# Reshaping a nanobody against a Bacillaceae sporulation protein

The target is a sporulation protein from Bacillaceae, or possibly one domain of it. The site is a set of strands and adjoining loops, with hydrophobic side chains lying among charged and polar ones.

Target sequence: MFKKCLHLLKIGSTNVDLVLDAYEYKSGELVTGYFEIKGGKLNQKIKRLECDLILKDTNTKKKQGIESATTILMTKTINSSEVTKIPFKYIIPTELQSTSKDFIYLFQTKIIFHDNLRDMDYDEIKICS

Starting nanobody (VHH): QVKLEESGGGLVQAGGSLRLSCAASERIILALRMAWFRQAPGAEREFVAVIRTIRGRTYYADSVKGRFTISRDNAKVTVYLQMNNLKREDTAVYFCAVSTDFNEDTGPSDFDYWGQGTQVTVSS

Folding the sequences together gives this model.
């Protein structure tokens, strides 16, 4: 129980980061990069990795999911201090408007563990005309 | 306050066609799904058709497949329903609906904005 509470507080927990090859794109362009998963102090079994494209209104701060970029079902245990990289590829929908001062685009990355603990990260991108 | 307004309803003979339109009174930040529902007298509101604004996928109730086509205006929040080969069973008030959620559920509770409806009456 105490070890699960530490993970909820992110003390020594596994984390995830999306690393992109670029951060400015045109609609229809291929996004490439990788997910970097770093083990914490405890071994954790990964259930899945989810990455969604999100729109965020810069005035109200509200976030709206646009679509799932990828979902990866996994059965891997990540060991303490282990680093794992998983390739990421995603084609930006052609229907999206260019980034403006009124809203931004984010990738929301979630890693879900079998004990239902999770970690989350956001990565901003710009869609240019 | 966003409002949706339907138009194009009316009286039509069986086998005929109608085209419904629905427009927003003001901009919705991002409409992800646009749909038509219908309600006959004494019945519950039922799903007719939905279109996703991203990647353009459509889905239809079995009762209207091959006869109805949902489409949208790329430039603004406007959705259309082309209804061909109409049957007496298609008589209902038709409602447009918009969701800002990308899930695939087609229940009335899964849509955020609603029009007031337009009557379609199919006569013999």
């Amino acid at each position: 129980m105490f070890k699960k509470c530490l993970h909820l507080l992110k003390i020594g927990s596994t984390n995830v980061d999306l690393v992109l090859d670029a951060y400015e794109y045109k609609s229809g362009e291929l996004v490439t990069g990788y997910f970097e998963i770093k083990g914490g102090k405890l071994n954790q079994k990964i259930k899945r990795l989810e990455c969604d494209l999100i729109l965020k209104d810069t005035n109200t701060k509200k976030k709206q999911g646009i679509e799932s970029a990828t979902t990866i079902l996994m059965t891997k245990t990540i060991n303490s201090s282990e680093v794992t990289k998983i390739p990421f590829k995603y084609i930006i929908p052609t229907e999206l408007q260019s980034t403006s001062k009124d809203f931004i685009y984010l990738f929301q990355t979630k890693i879900i563990f079998h004990d239902n603990l999770r970690d989350m990260d956001y990565d901003e991108i710009k869609i240019c005309s | 306050q966003v409002k949706l307004e339907e138009s194009g309803g009316g009286l039509v003979q069986a086998g005929g066609s109608l085209r419904l339109s629905c427009a927003a009174s003001e901009r919705i930040i991002l409409a992800l799904r646009m749909a038509w529902f219908r309600q006959a007298p004494g019945a519950e509101r039922e799903f007719v058709a939905v279109i996703r604004t991203i990647r353009g996928r459509t889905y239809y109730a079995d009762s209207v497949k091959g006869r109805f086509t949902i489409s949208r205006d790329n430039a603004k929040v406007t959705v259309y329903l082309q209804m061909n080969n109409l049957k007496r069973e298609d008589t209902a008030v038709y409602f447009c609906a918009v969701s800002t959620d990308f899930n695939e559920d087609t229940g009335p509770s899964d849509f955020d904005y609603w029009g007031q409806g337009t009557q379609v009456t199919v006569s013999s």

The structures, and every verdict on whether a change helps, harms or preserves binding, are computed rather than measured. Residues are numbered sequentially along each chain, not by an antibody scheme.

## Isoleucine 29 to phenylalanine, asparagine 103 to arginine

Changing the binder's isoleucine 29 to phenylalanine and asparagine 103 to arginine is expected to enhance affinity, and both carry forward. In CDR1, Ile29 grazes target Leu55, whereas Phe29 has no steady partner yet. In CDR3, Arg103 just reaches target Asp52, which Asn103 does not, and neighbouring Phe102 gains packing on target Ser68. Charge attraction may contribute, but neither change is tested alone.

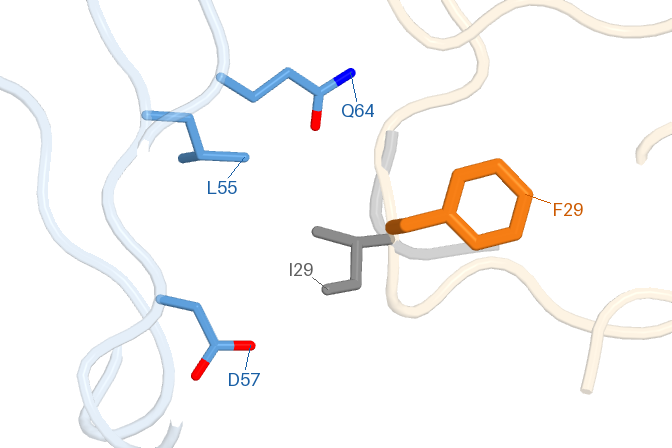
Isoleucine 29 to phenylalanine, with the old side chain gray, the new one orange, and target Leu55, Asp57 and Gln64 blue. Dashes in these pictures mark polar contacts in a single prediction; the text goes by what most predictions agree on, which may be fewer bonds.

## Isoleucine 54 to threonine, phenylalanine 102 to serine

With threonine at 54 and serine at 102, the design badly underperforms the running best in silico and is dropped. Ile54 in CDR2 rests on target Pro93, while Phe102 lies along the target strand from Gly65 to Ser68. The variant cannot be placed confidently, plausibly because both changes give up hydrophobic surface.

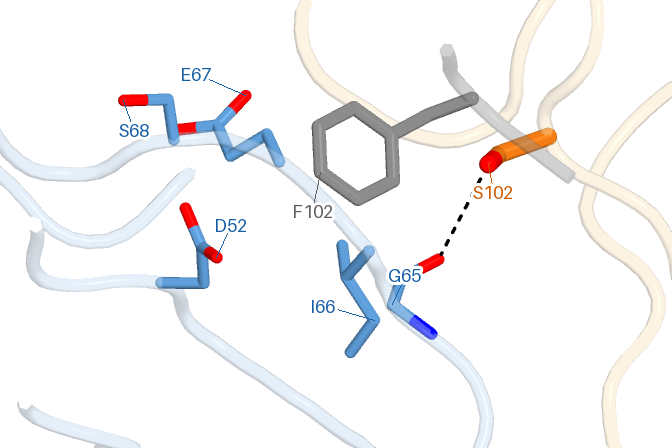
Phenylalanine 102 to serine, with target Asp52 and Gly65 to Ser68.

## Arginine 55 to tyrosine, phenylalanine 102 to serine

Pairing tyrosine at 55 with serine at 102 is expected to reduce affinity sharply, so neither is kept. Arg55 in CDR2 forms a salt bridge with target Glu67, hydrogen bonds to the Ile91 backbone and leans on Pro93, while its own backbone bonds to target Glu95. No reliable pose emerges for the variant. Tyrosine cannot supply the charge, though losing the Phe102 ring may matter as much.

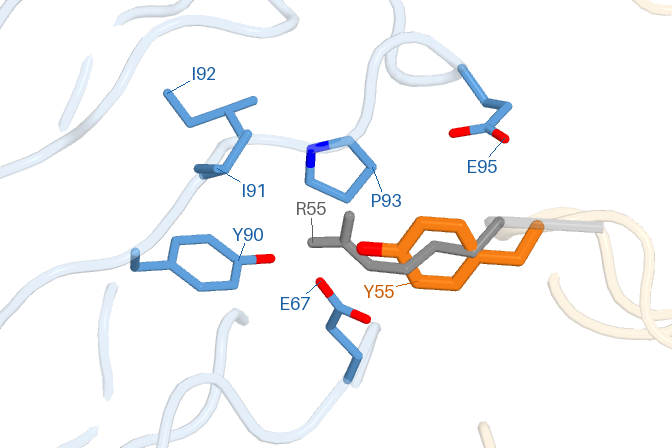
Arginine 55 to tyrosine, with target Glu67, Ile91, Pro93 and Glu95.

## Arginine 55 to isoleucine, threonine 100 to alanine

Isoleucine at 55 with alanine at 100 underperforms by a wide margin in silico and is discarded. The modelled complex is too uncertain to read. Thr100 in CDR3 bonds to target Gln64 through its backbone, which alanine could also do, so suspicion falls on the lost arginine, without proof.

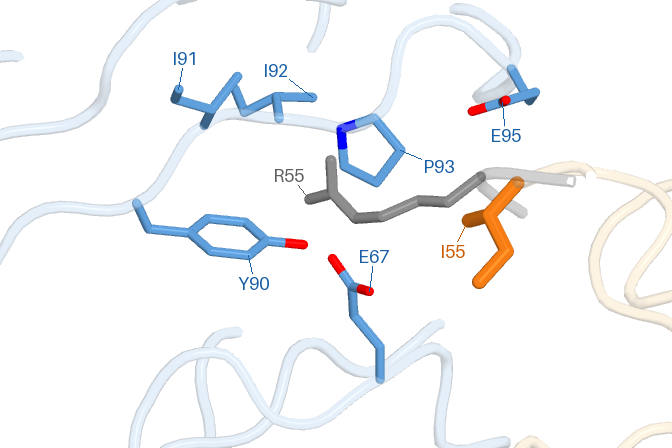
Arginine 55 to isoleucine, laid onto the earlier design's pose, with target Glu67, Ile91, Pro93 and Glu95.

## Leucine 30 to valine

Shortening leucine 30 to valine leaves predicted affinity about the same, and the running best keeps leucine. Both side chains sit against target Gln64, although the backbone hydrogen bond from this CDR1 position disappears with valine. That bond seems dispensable here.

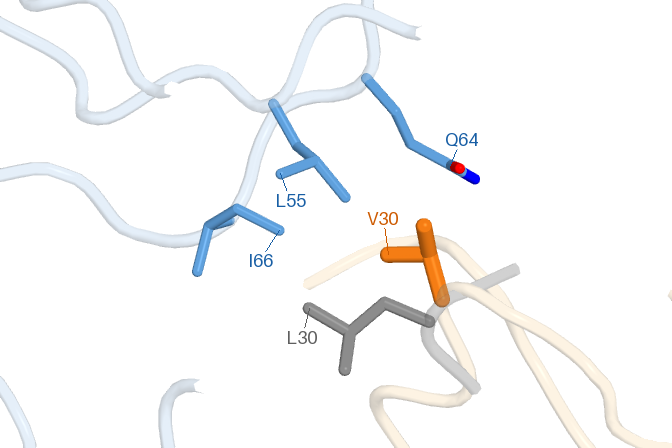
Leucine 30 to valine, with target Leu55, Gln64 and Ile66.

## Leucine 32 to phenylalanine

Enlarging leucine 32 to phenylalanine is expected to reduce affinity greatly, and leucine stays. Leu32 in CDR1 nestles against target Ile66, whereas the variant finds no convincing placement. This single change suggests that the size or shape of the side chain matters beyond its being hydrophobic.

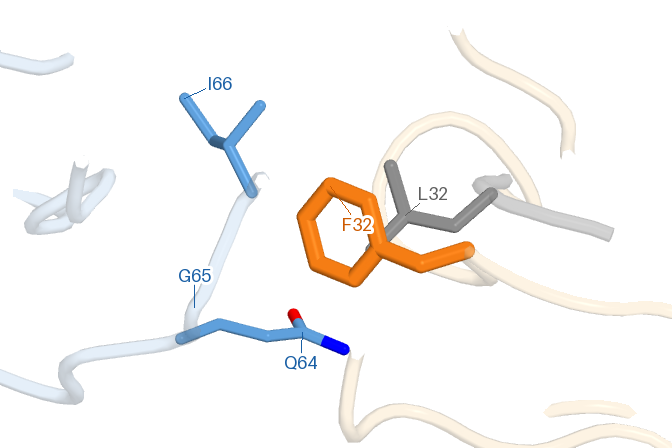
Leucine 32 to phenylalanine, with target Gln64, Gly65 and Ile66.

## Arginine 55 to histidine, threonine 100 to serine

The design with histidine at 55 and serine at 100 underperforms in silico and is set aside. His55 keeps the contacts with target Pro93 and Glu95, but a hydrogen bond replaces the Glu67 salt bridge and the bond to Ile91 is gone. Ser100 preserves the backbone bond to target Gln64, while Phe102 loses target Ser68. The shorter, mostly neutral histidine probably does only part of arginine's job.

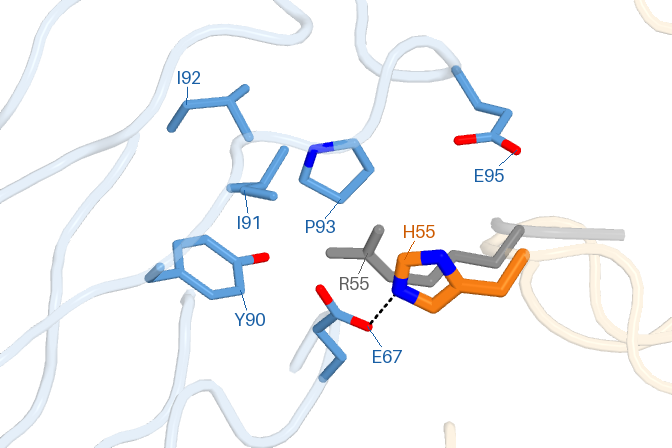
Arginine 55 to histidine, with target Glu67, Ile91, Pro93 and Glu95.

## Arginine 27 to tyrosine, phenylalanine 102 to serine

Tyrosine at 27 together with serine at 102 is expected to reduce affinity steeply, and the running best stands. Arg27 in CDR1 only brushes target Gln97, whereas Phe102 covers a stretch of strand. With no trustworthy pose to inspect, the missing ring is the likelier cause, though it is not isolated.

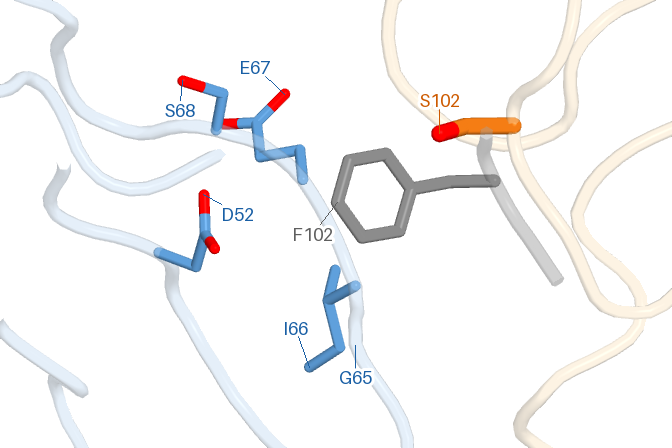
Phenylalanine 102 to serine, beside target Asp52 and Gly65 to Ser68.

## Threonine 53 to lysine

Changing threonine 53 to lysine outperforms the running best in silico and is adopted. Either residue at this CDR2 position only skims target Glu95, but nearby Arg55 gains packing against target Glu67. A positive charge may suit this acidic neighbourhood even without a direct salt bridge.

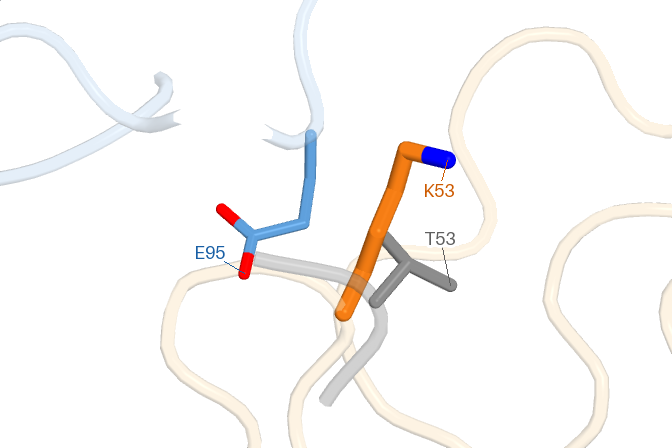
Threonine 53 to lysine, with target Glu95.

## Threonine 100 to leucine, aspartate 101 to serine

Leucine at 100 and serine at 101 are together expected to enhance affinity, and both join the running best. Leu100 makes the same backbone bond to target Gln64 as threonine, and position 101 has no steady partner before or after. The contacts do not explain the gain.

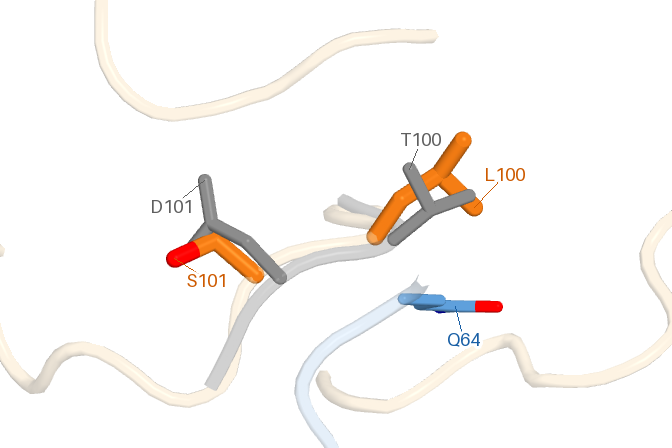
Threonine 100 to leucine and aspartate 101 to serine, with target Gln64.

## Leucine 32 to phenylalanine, phenylalanine 102 to serine

This step, with phenylalanine at 32 and serine at 102, underperforms severely in silico and is not kept. Where Leu32 only grazes the target, Phe32 presses on its Leu55, Gln64 and Ile66. Ser102 trades the ring's packing for hydrogen bonds to target Gln64 and the Gly65 backbone, and binder Leu30 loses its hold on Gln64. The new contacts apparently cannot make up for those lost.

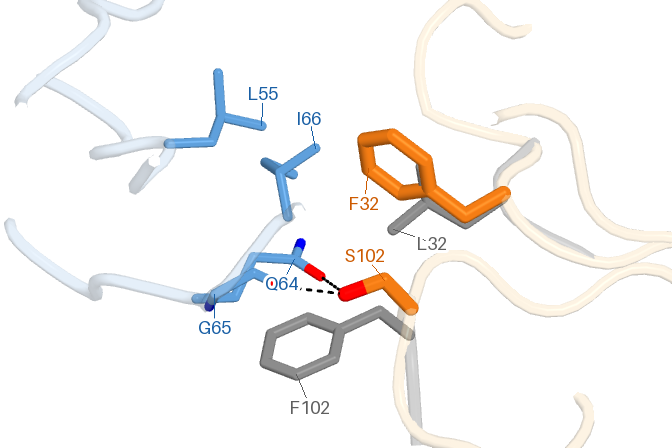
Phenylalanine 102 to serine and leucine 32 to phenylalanine, the old binder laid onto the new pose, with target Leu55 and Gln64 to Ile66.

## Aspartate 105 to glycine

Changing aspartate 105 to glycine is expected to enhance affinity and gives a new running best. Neither residue at this CDR3 position steadily touches the target, yet CDR1 contacts shift: Ile28 gains target Asp57 and Phe103, Phe29 gains target Lys62, and Leu30 stops packing against target Gln64. The effect looks indirect, perhaps through backbone freedom or the removal of a negative charge.

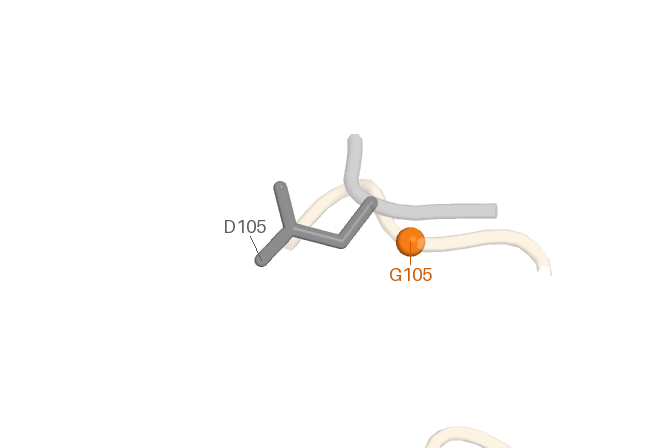
Aspartate 105 to glycine, with no target residue near enough to draw.

## Alanine 31 to isoleucine

Alanine 31 to isoleucine performs about the same in silico, so alanine remains. Neither engages the target steadily, and although adjacent Leu32 loses its packing on target Gln64, the extra bulk in CDR1 seems tolerated.

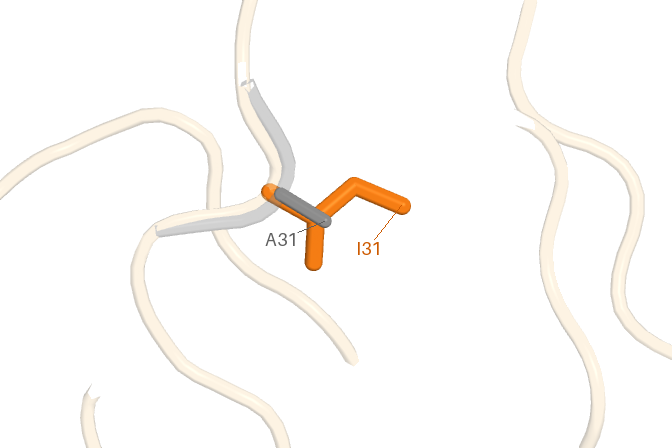
Alanine 31 to isoleucine, with no target residue close enough to show.

## Leucine 32 to isoleucine, arginine 55 to threonine

Isoleucine at 32 with threonine at 55 is expected to reduce affinity drastically, and both are dropped. In the running best, Leu32 lies against target Gln64 and Ile66, and Arg55 links target Glu67, Ile91 and Glu95. The variant has no dependable pose. Threonine lacks arginine's reach and charge, and isoleucine's different branching may add to the cost.

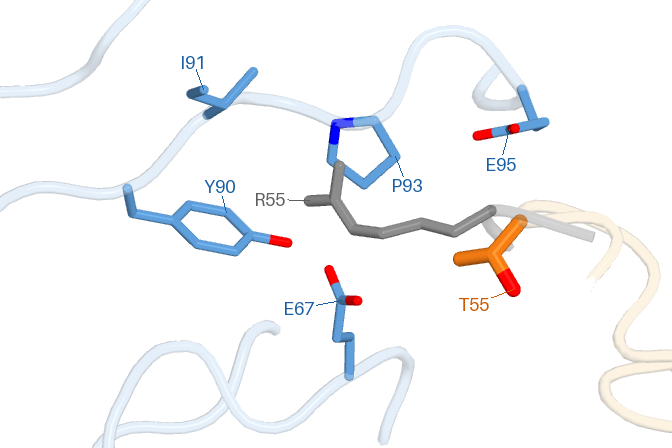
Arginine 55 to threonine, laid onto the earlier design's pose, with target Glu67, Ile91, Pro93 and Glu95.

## Phenylalanine 29 to lysine

Phenylalanine 29 to lysine underperforms heavily in silico, so the ring stays. By now Phe29 is seated against target Leu55, Lys62, Lys63 and Gln64, whereas Lys29 merely brushes target Leu55 and Phe103. Binder Ile28 loses its packing and Leu32 loses target Ile66, although Leu30 and Arg55 regain some contact. Lost ring packing is a likely cause, perhaps compounded by repulsion from the target lysines.

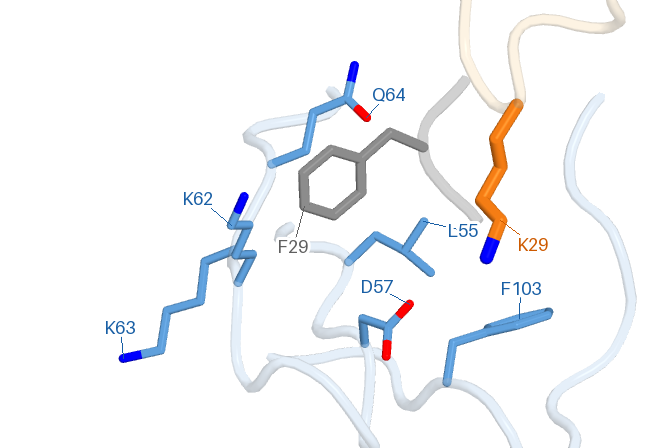
Phenylalanine 29 to lysine, with target Leu55, Asp57, Lys62 to Gln64 and Phe103.

## Glutamate 104 to aspartate

Trimming glutamate 104 to aspartate is expected to leave affinity essentially unchanged, and is not carried forward. The charge is preserved, and neither CDR3 side chain makes lasting contact with the target.

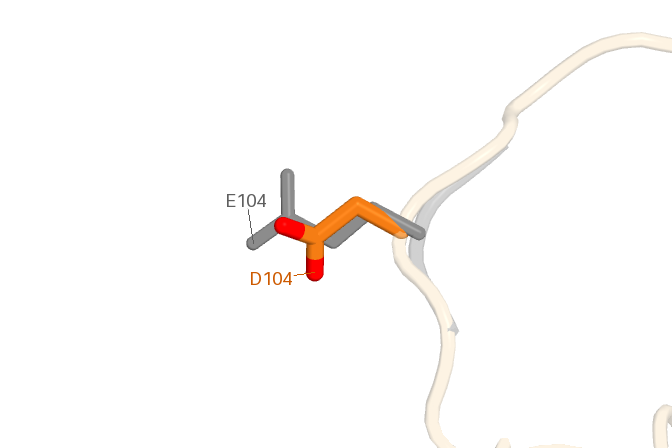
Glutamate 104 to aspartate, with no target residue within drawing range.

## Serine 109 to glutamate

Serine 109 to glutamate roughly matches the running best in silico, and serine is retained. This CDR3 position has no steady target partner in either form, which may be why the added charge matters little.

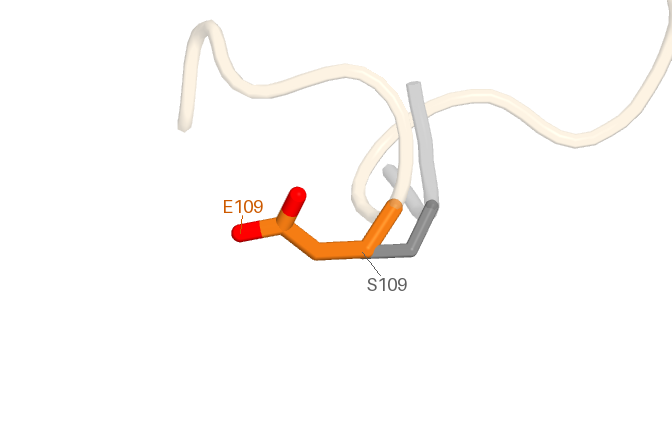
Serine 109 to glutamate, with no target residue near enough to appear.

## Phenylalanine 29 to proline

Changing phenylalanine 29 to proline is expected to reduce affinity greatly, and is rejected. Pro29 keeps none of the ring's packing on target Leu55 and Lys62 to Gln64. Binder Ile28 again comes away and Leu32 loses target Gln64; new packing by Leu30, Arg55 and Phe102 does not compensate. Proline may constrain the loop, but the similar result with lysine points to the missing ring.

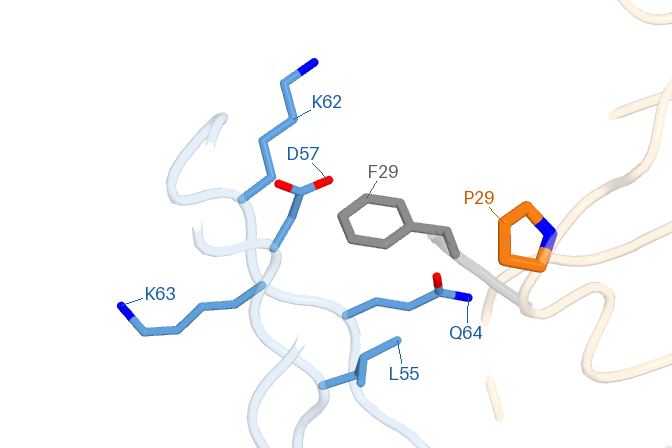
Phenylalanine 29 to proline, with target Leu55, Asp57 and Lys62 to Gln64.

## The final design and what the target wants

The overall best far outperforms the start in silico and has a confidently predicted interface. Its new residues are Phe29, Lys53, Leu100, Ser101, Arg103 and Gly105.

Final sequence: QVKLEESGGGLVQAGGSLRLSCAASERIFLALRMAWFRQAPGAEREFVAVIRKIRGRTYYADSVKGRFTISRDNAKVTVYLQMNNLKREDTAVYFCAVSLSFREGTGPSDFDYWGQGTQVTVSS

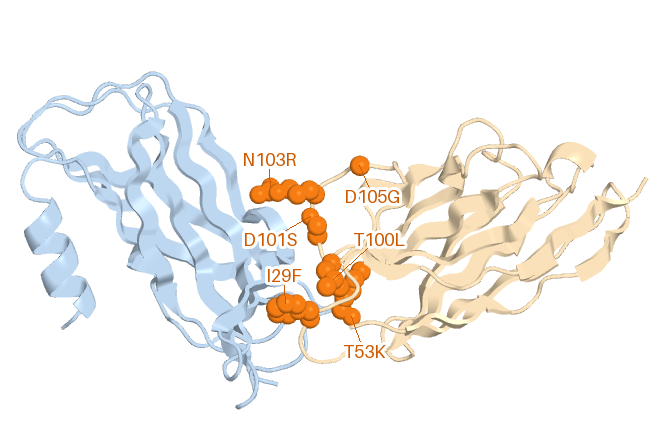
The final complex, with the target pale blue, the binder pale orange and the side chains that differ from the start as orange spheres.

The predictions favor a binder that covers the target strand from Lys62 to Ser68 with hydrophobic side chains: an aromatic ring at 29 near one end, another at 102 near the other, and leucine at 32 between them. Ile28, Leu30 and Ile54 extend that packing, and the backbones of 30 and 100 hydrogen bond to target Gln64.

They also favor positive charge facing the target's acids. Arginine at 55 has the length and chemistry to engage both target Glu67 and the Ile91 backbone. In the final model, Lys53 lies against target Glu95 and Arg103 forms a salt bridge with target Asp52. Glycine at 105 appears to help indirectly, while the changes tried at 30, 31, 104 and 109 make little difference.

The predictions argue most directly against lysine or proline at 29 and phenylalanine at 32. Replacing Arg55 or putting serine at 102 also looks best avoided: each is tested only alongside another change, but every such design underperforms in silico.